The target is lipoate--protein ligase from the Asgard group.

Target sequence: MKTARVRTKKGVIEVELLLSEGKIEQISLTGDFFVYPEDSLEQFENSLIGVPINKEALSEVIAAFYSKQQFLTPGITVEDWVTVIFQAANS

Starting minibinder sequence: DEEYVEFFIYVLKRKMEKGGQLDALSERDYREIARLMYYYFENPDDPEEQEYVLERIIRILRRNGVSEDIIEDIIEYMVRYKYRYRRRRRR

Folding the sequences together gives this model.
Amino acid sequence: MKTARVRTKKGVIEVELLLSEGKIEQISLTGDFFVYPEDSLEQFENSLIGVPINKEALSEVIAAFYSKQQFLTPGITVEDWVTVIFQAANS
Amino acid sequence: DEEYVEFFIYVLKRKMEKGGQLDALSERDYREIARLMYYYFENPDDPEEQEYVLERIIRILRRNGVSEDIIEDIIEYMVRYKYRYRRRRRR
């Protein structure tokens, strides 16, 4: 498992990442942040499985999840997630 | 922090609306409870203060005729959310 941590505007996010053929096979998102709806973090992790380590692809999937699922994470941006995932992939 | 307070106001309103009591609380009451929720999370190492804050939130909700089902939903979010999303994972 590859890992990274990024300080965000309001806290910190961490990732544990397993890649297969340049795509996300497993991902775990942790840190010091708030989420609503309360059960949506697992859905968010699942939506990232199979996504290639490509900034444009990650940004599209993540932004779509925020829009379609009413996903709220105060102080965390789409770019924060892309950054921490990319850092883990290259660690 | 005002972004977190606005986030908690949103969460509160969604839970109140689900129970049909969105209008049971004034905007002042929503903000007061949201600030208490924020204070609760800012004091993770002071369980006596956290319990005092929970009691205050419950008192405000009951005073305004909020159903016990909605109160339970709000309190469960606060307790369960802290457990699931504030833990740091290993390296």
């Amino acid at each position: 498992m590859k890992t990274a941590r990024v300080r965000t505007k309001k806290g910190v996010i961490e990732v544990e990442l397993l890649l297969s053929e340049g795509k996300i096979e497993q991902i775990s998102l942790t840190g010091d942040f708030f989420v609503y709806p309360e059960d949506s973090l697992e859905q968010f992790e699942n939506s990232l499985i199979g996504v290639p380590i490509n900034k444009e692809a990650l940004s599209e999937v993540i932004a779509a999840f925020y829009s379609k699922q009413q996903f709220l994470t105060p102080g965390i941006t789409v770019e924060d997630w892309v950054t921490v995932i990319f850092q883990a992939a290259n660690s | 922090d005002e972004e977190y307070v606005e986030f908690f106001i949103y969460v509160l309103k969604r839970k109140m609306e689900k129970g049909g009591q969105l209008d049971a609380l004034s905007e002042r009451d929503y903000r007061e409870i949201a600030r208490l929720m924020y204070y609760y999370f800012e004091n993770p190492d002071d369980p006596e203060e956290q319990e005092y804050v929970l009691e205050r939130i419950i008192r405000i909700l009951r005073r305004n005729g909020v159903s016990e089902d909605i109160i339970e939903d709000i309190i469960e979010y606060m307790v369960r959310y802290k457990y699931r999303y504030r833990r740091r994972r290993r390296r």

Every structure and binding outcome here is a computed prediction, with no affinity measurement behind it.

The first mutant makes two replacements in the binder, Y81->F and R91->S. Y81, on helix 4, lies against target F33, F34 and V35 and hydrogen-bonds to their backbone, while R91, at the chain's end, has no steady partner. Predicted binding is about the same, so the starting design remains the running best. F81 touches the same three residues without the hydrogen bonds, which suggests that the tyrosine hydroxyl adds little here.

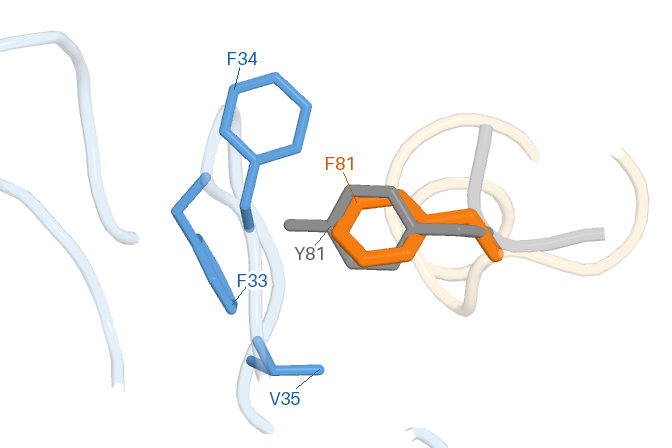
Binder Y81->F beside target F33, F34 and V35, with the old side chain in gray, the new one in orange and target residues in blue. Throughout, dashed lines are the polar contacts of just the one model drawn; the discussion ignores those that don't recur across predictions.

The next mutant pairs R80->K with Y81->M. Binder R80 forms a salt bridge with target E38, and Y81 again starts on the target's F33 to V35 loop. This is a better predicted binder, and it becomes the running best. K80 rests against target E38 and forms a salt bridge with D39, while M81 meets target F34, V35 and E38. Flexible methionine may fit this loop more easily than a rigid ring, though either replacement could be responsible.

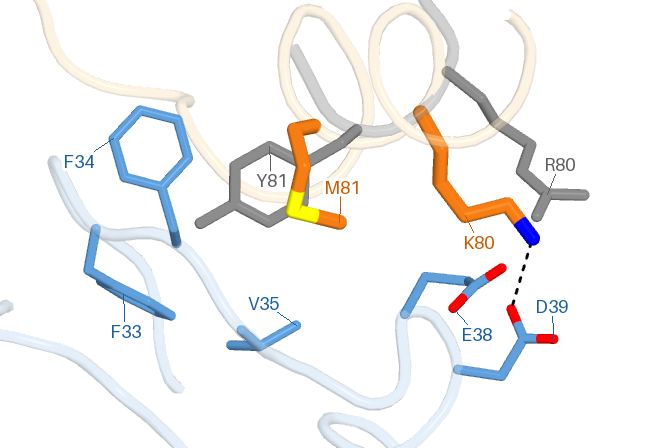
Binder Y81->M and R80->K with target F33, F34, V35, E38 and D39.

D1->F and R87->Y alter opposite ends of the binder. D1 makes a salt bridge with target K10, and R87, on helix 4, only grazes target T30. The result is a far poorer predicted binder, and neither replacement is kept. Both new rings lack a steady partner, and binder E3 stops leaning on target K10, although binder R88 picks up target T30. A looser hold on that lysine is a plausible cause.

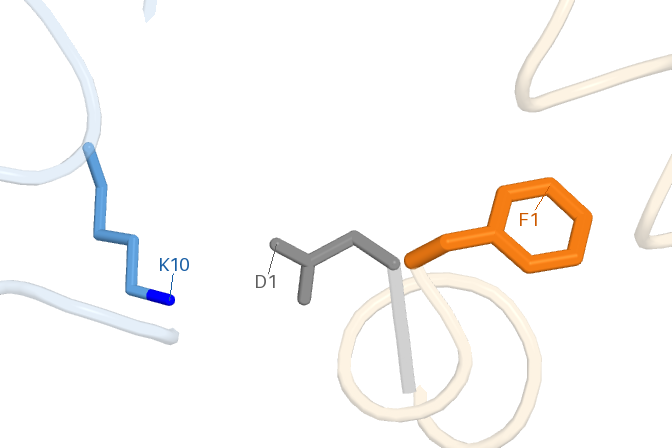
Binder D1->F shown with target K10.

Another mutant combines F7->H and R86->L. F7, on binder helix 1, sits among target F34, Y36, L72 and P74, whereas R86, on helix 4, brushes target G31, D32 and F34. It comes out a poorer predicted binder than the running best. H7 reaches only target L72 and P74, L86 has no lasting contact, and binder Y77 loses its hydrogen bond to the backbone of target V35. Histidine is probably too small and polar for this hydrophobic patch.

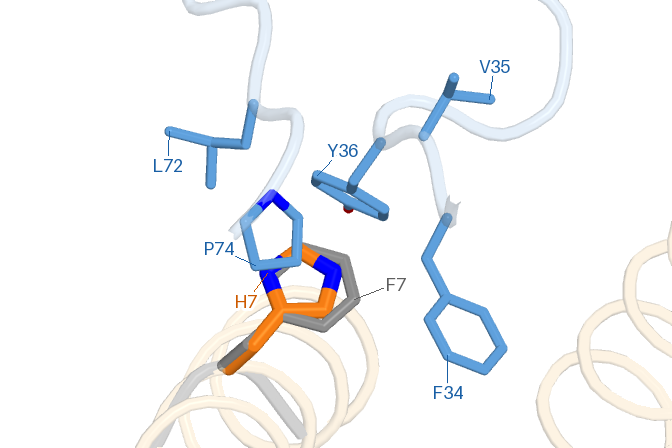
Binder F7->H among target F34, V35, Y36, L72 and P74.

F41->L changes a helix 2 residue that rests on target F34, and R90->K changes a helix 4 residue that forms a salt bridge with target D32. The mutant is neither a better nor a poorer predicted binder, and the running best stands. L41 still touches target F34, K90 has no steady partner, and binder F7 adds a contact with target V35. Leucine seems an adequate substitute for the ring, and this salt bridge appears dispensable.

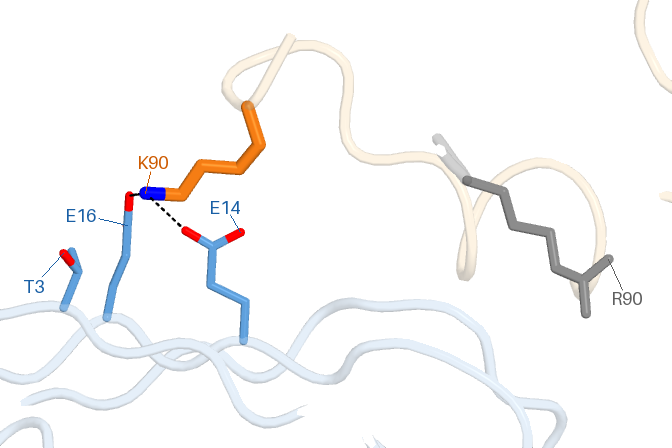
Binder R90->K with target T3, E14 and E16, the old binder overlaid on the new pose.

Next come R14->D and R88->F. Binder R14, on helix 1, lies against target Y36. Binder R88, on helix 4, forms a salt bridge with target E14 but also sits near the positive charge of target R5. Together the replacements give a better predicted binder, and both are carried forward. D14 keeps the contact with target Y36 and adds a hydrogen bond to it, and binder Y77 now touches that ring too. F88 spreads over target V12, E14, G31 and D32. Trading a charge repulsion for broad packing may outweigh the lost salt bridge, although the two replacements are not tested separately.

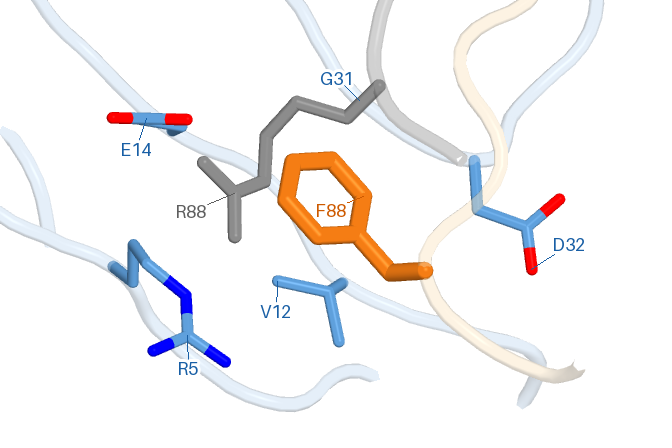
Binder R88->F with target R5, V12, E14, G31 and D32, the old binder overlaid on the new pose.

The following mutant carries D14->A, F41->K and R84->K. In the running best, D14 hydrogen-bonds to target Y36, F41 touches target F34, and R84, on helix 4, meets target L41. Predicted binding is essentially unchanged, and the replacements are set aside. A14 still touches target Y36, K41 lies on target F34 and bonds to the backbone of D32, and K84 just reaches target E38. Several other contacts shift, so gains may offset losses, but the hydrogen bond from binder position 14 does not look essential.

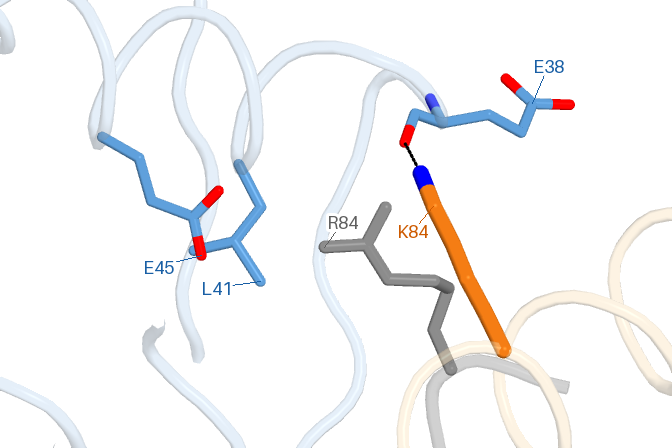
Binder R84->K with target E38, L41 and E45.

Y10->L and K15->D both fall on binder helix 1, where Y10 covers target Y36 and L72 and K15 forms a salt bridge with target E38. A poorer predicted binder results, and it is dropped. L10 loses steady contact with the target, and D15 exchanges the salt bridge for a hydrogen bond to target Y36. New hydrogen bonds from binder Y4 and D14 do not make up the difference. Leucine may lack the ring's reach, and an acid is probably ill suited to the neighborhood of target E38.

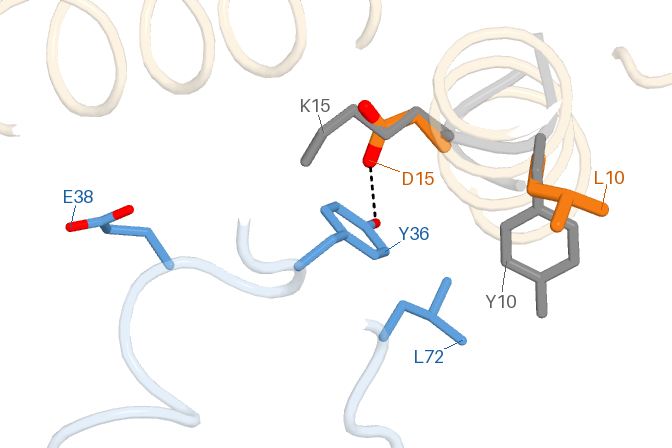
Binder Y10->L and K15->D with target Y36, E38 and L72.

Y10->F is then tried with D73->S and Y85->I. Binder Y10 touches target Y36 and L72. On helix 4, D73 sits near the like charge of target E38, and Y85 lies on target D32, F33 and F34. This mutant is a far better predicted binder and takes over as the running best. F10 keeps both contacts, S73 has no steady partner, and I85 fits against target D32 and F34. Nearby, binder R84 gains a hydrogen bond to the backbone of target G31, F88 reaches target R5, and R91 bonds to target T30. Relief of the repulsion and a closer seating of helix 4 are likely contributors, but no single replacement can be credited.

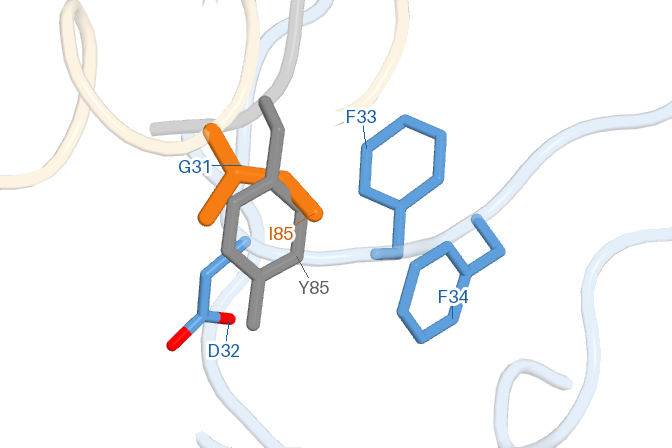
Binder Y85->I beside target G31, D32, F33 and F34.

The next replacements are V11->L, Y77->R and R89->E. V11, on helix 1, touches target Y36. On helix 4, Y77 lies against target Y36 and E38 and bonds to the backbone of V35, while R89 forms a salt bridge with target D32. The combination makes a far poorer predicted binder and is discarded. L11 keeps its contact, but R77 holds only target E38, through a salt bridge, and E89 has no partner. Binder E3 also loses its salt bridges to target K9 and K10, engaging P74 and G75 instead. The missing tyrosine and an acid placed near target D32 could both be costly.

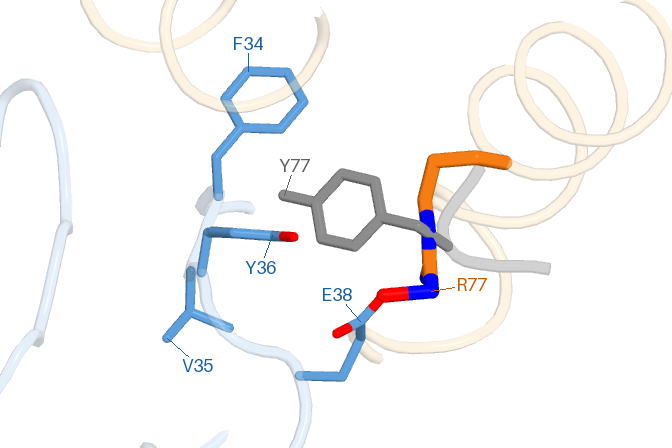
Binder Y77->R with target F34, V35, Y36 and E38.

V11->L appears again, now with Y4->W and F88->R. On helix 1, V11 touches target Y36 and Y4 touches target K10, F34 and P74. Binder F88 covers target R5, V12, E14, T30, G31 and D32. Compared with the running best, this is a much poorer predicted binder. L11 stays on target Y36, W4 loses target P74, and R88 packs only against target V12 and G31, with its charge close to R5. Binder R89 also lets go of target D32. This fits a preference for an uncharged ring at binder position 88, though the other replacements may share the blame.

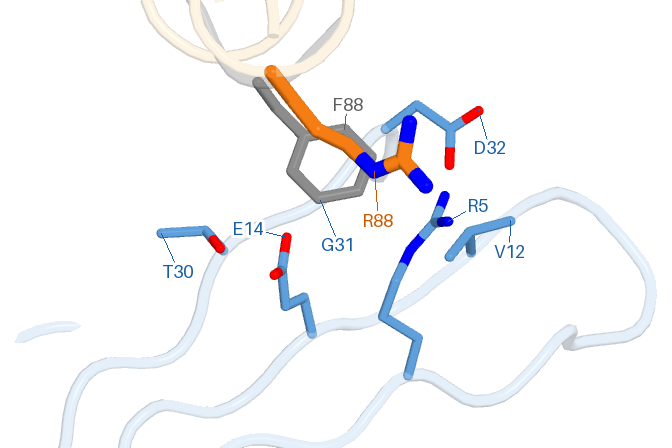
Binder F88->R with target R5, V12, E14, T30, G31 and D32.

D1->S and Y77->W change the binder aspartate paired with target K10 and the tyrosine that meets target V35, Y36 and E38. The mutant is a poorer predicted binder, so the running best is unchanged. W77 preserves the tyrosine's contacts, including the backbone hydrogen bond, but S1 hardly reaches target K10. Binder E3 loses its salt bridge to target K9, and R91 its bond to target T30. The contacts point more toward the weakened charge pairs than toward tryptophan, although its bulk may matter too.

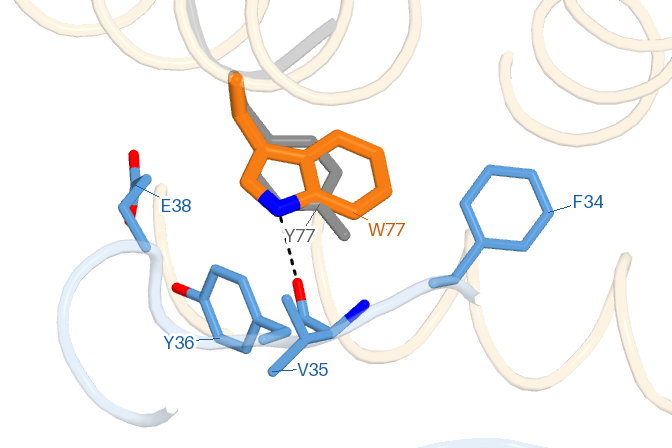
Binder Y77->W with target F34, V35, Y36 and E38.

Another mutant joins E3->L, F7->H and R84->M. E3, on helix 1, forms salt bridges with target K9 and K10, and F7 sits among target F34, Y36, L72 and P74. R84 hydrogen-bonds to the backbone of target G31 and F33. The three yield a far poorer predicted binder and are not kept. L3 rests on target K10 and P74 with no charge to offer, H7 again loses target F34 and Y36, and M84 moves to target V35 and L41. Binder Y77 loses its backbone hydrogen bond, as in the earlier histidine mutant, and R89 leaves target D32. Losses on both helices probably add up.

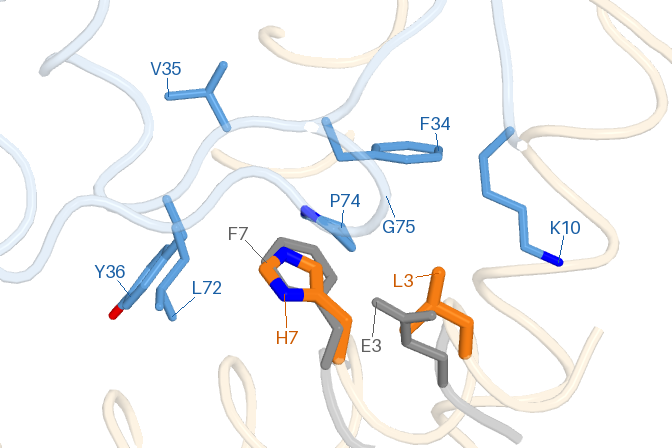
Binder F7->H and E3->L with target K10, F34, Y36, L72 and P74.

D1->E, K15->R and R89->G each alter a binder residue in a salt bridge, with target K10, E38 and D32 respectively. The outcome is a far poorer predicted binder, leaving the running best in place. R15 keeps its bridge and adds a hydrogen bond to target Y36. However, E1 only skims target K10, G89 has no steady contact, and binder E3 loses both its salt bridges. These lost charge pairs may explain the drop, and glycine may also destabilize helix 4.

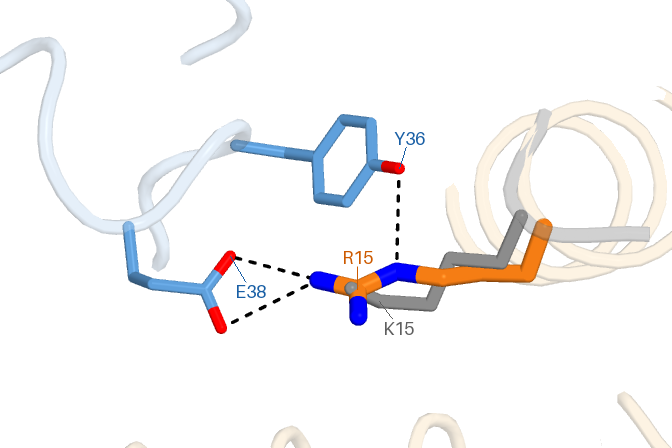
Binder K15->R with target Y36 and E38.

I85->V and R89->D sit a turn apart on helix 4, where I85 touches target D32 and F34 and R89 pairs with target D32. This mutant is also a much poorer predicted binder and is set aside. V85 merely brushes target G31 and D32, and D89 has no steady partner. Binder R84, F88 and R91 lose links to target G31, D32 and E14 respectively. Valine may be too short to fill the space, and aspartate is likely to be repelled by target D32.

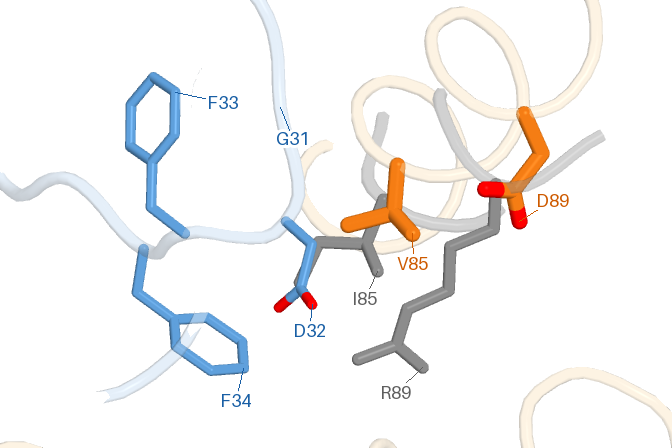
Binder I85->V and R89->D with target G31, D32, F33 and F34.

E3->D and R89->K change the binder glutamate that bridges target K9 and K10 and the arginine paired with target D32. The mutant is about as good a predicted binder as the running best, which is retained. D3 keeps a salt bridge only with target K10, and K89 makes just slight contact with target D32. Both replacements preserve charge, which suggests that the sign of the charge at these positions matters more than any one salt bridge.

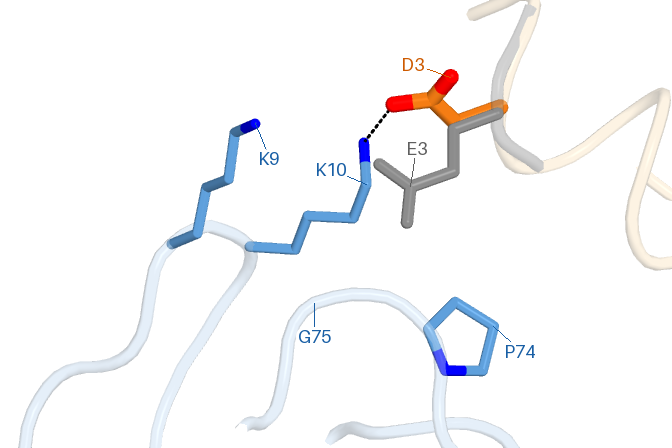
Binder E3->D with target K9, K10, P74 and G75.

The best design overall carries Y10->F, R14->D, D73->S, R80->K, Y81->M, Y85->I and R88->F. It is a far better predicted binder than the starting design, and its interface is modelled with confidence.

Final sequence: DEEYVEFFIFVLKDKMEKGGQLDALSERDYREIARLMYYYFENPDDPEEQEYVLERIIRILRRNGVSEDIIESIIEYMVKMKYRIRRFRRR

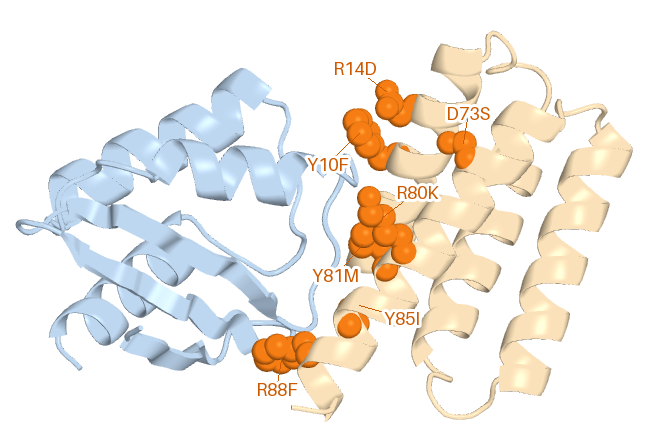
The whole final complex, with the target in pale blue, the binder in pale orange and side chains that differ from the start as orange spheres.

The predictions favor a binder whose helices 1 and 4 cover target F34, Y36, L72 and P74 with aromatic and hydrophobic side chains. On the binder, that means rings at positions 4, 7 and 10, supported by F8 and V11, along with M81, I85 and a Y77 that bonds to the backbone of target V35. Binder F88 extends the packing onto the target's strands. Around this core, complementary charges are favored: D1 and an acid at position 3 for target K9 and K10, and positive side chains at 15 and 89 for target E38 and D32. A neutral residue seems to suit binder position 73, while 14 and 41 appear tolerant.

Because the replacements come in groups, each preference is an inference. The predictions argue against acids facing target D32 or E38, arginine beside target R5, smaller side chains in place of binder F7, F10 or I85, and changes that loosen the binder's hold on target K10.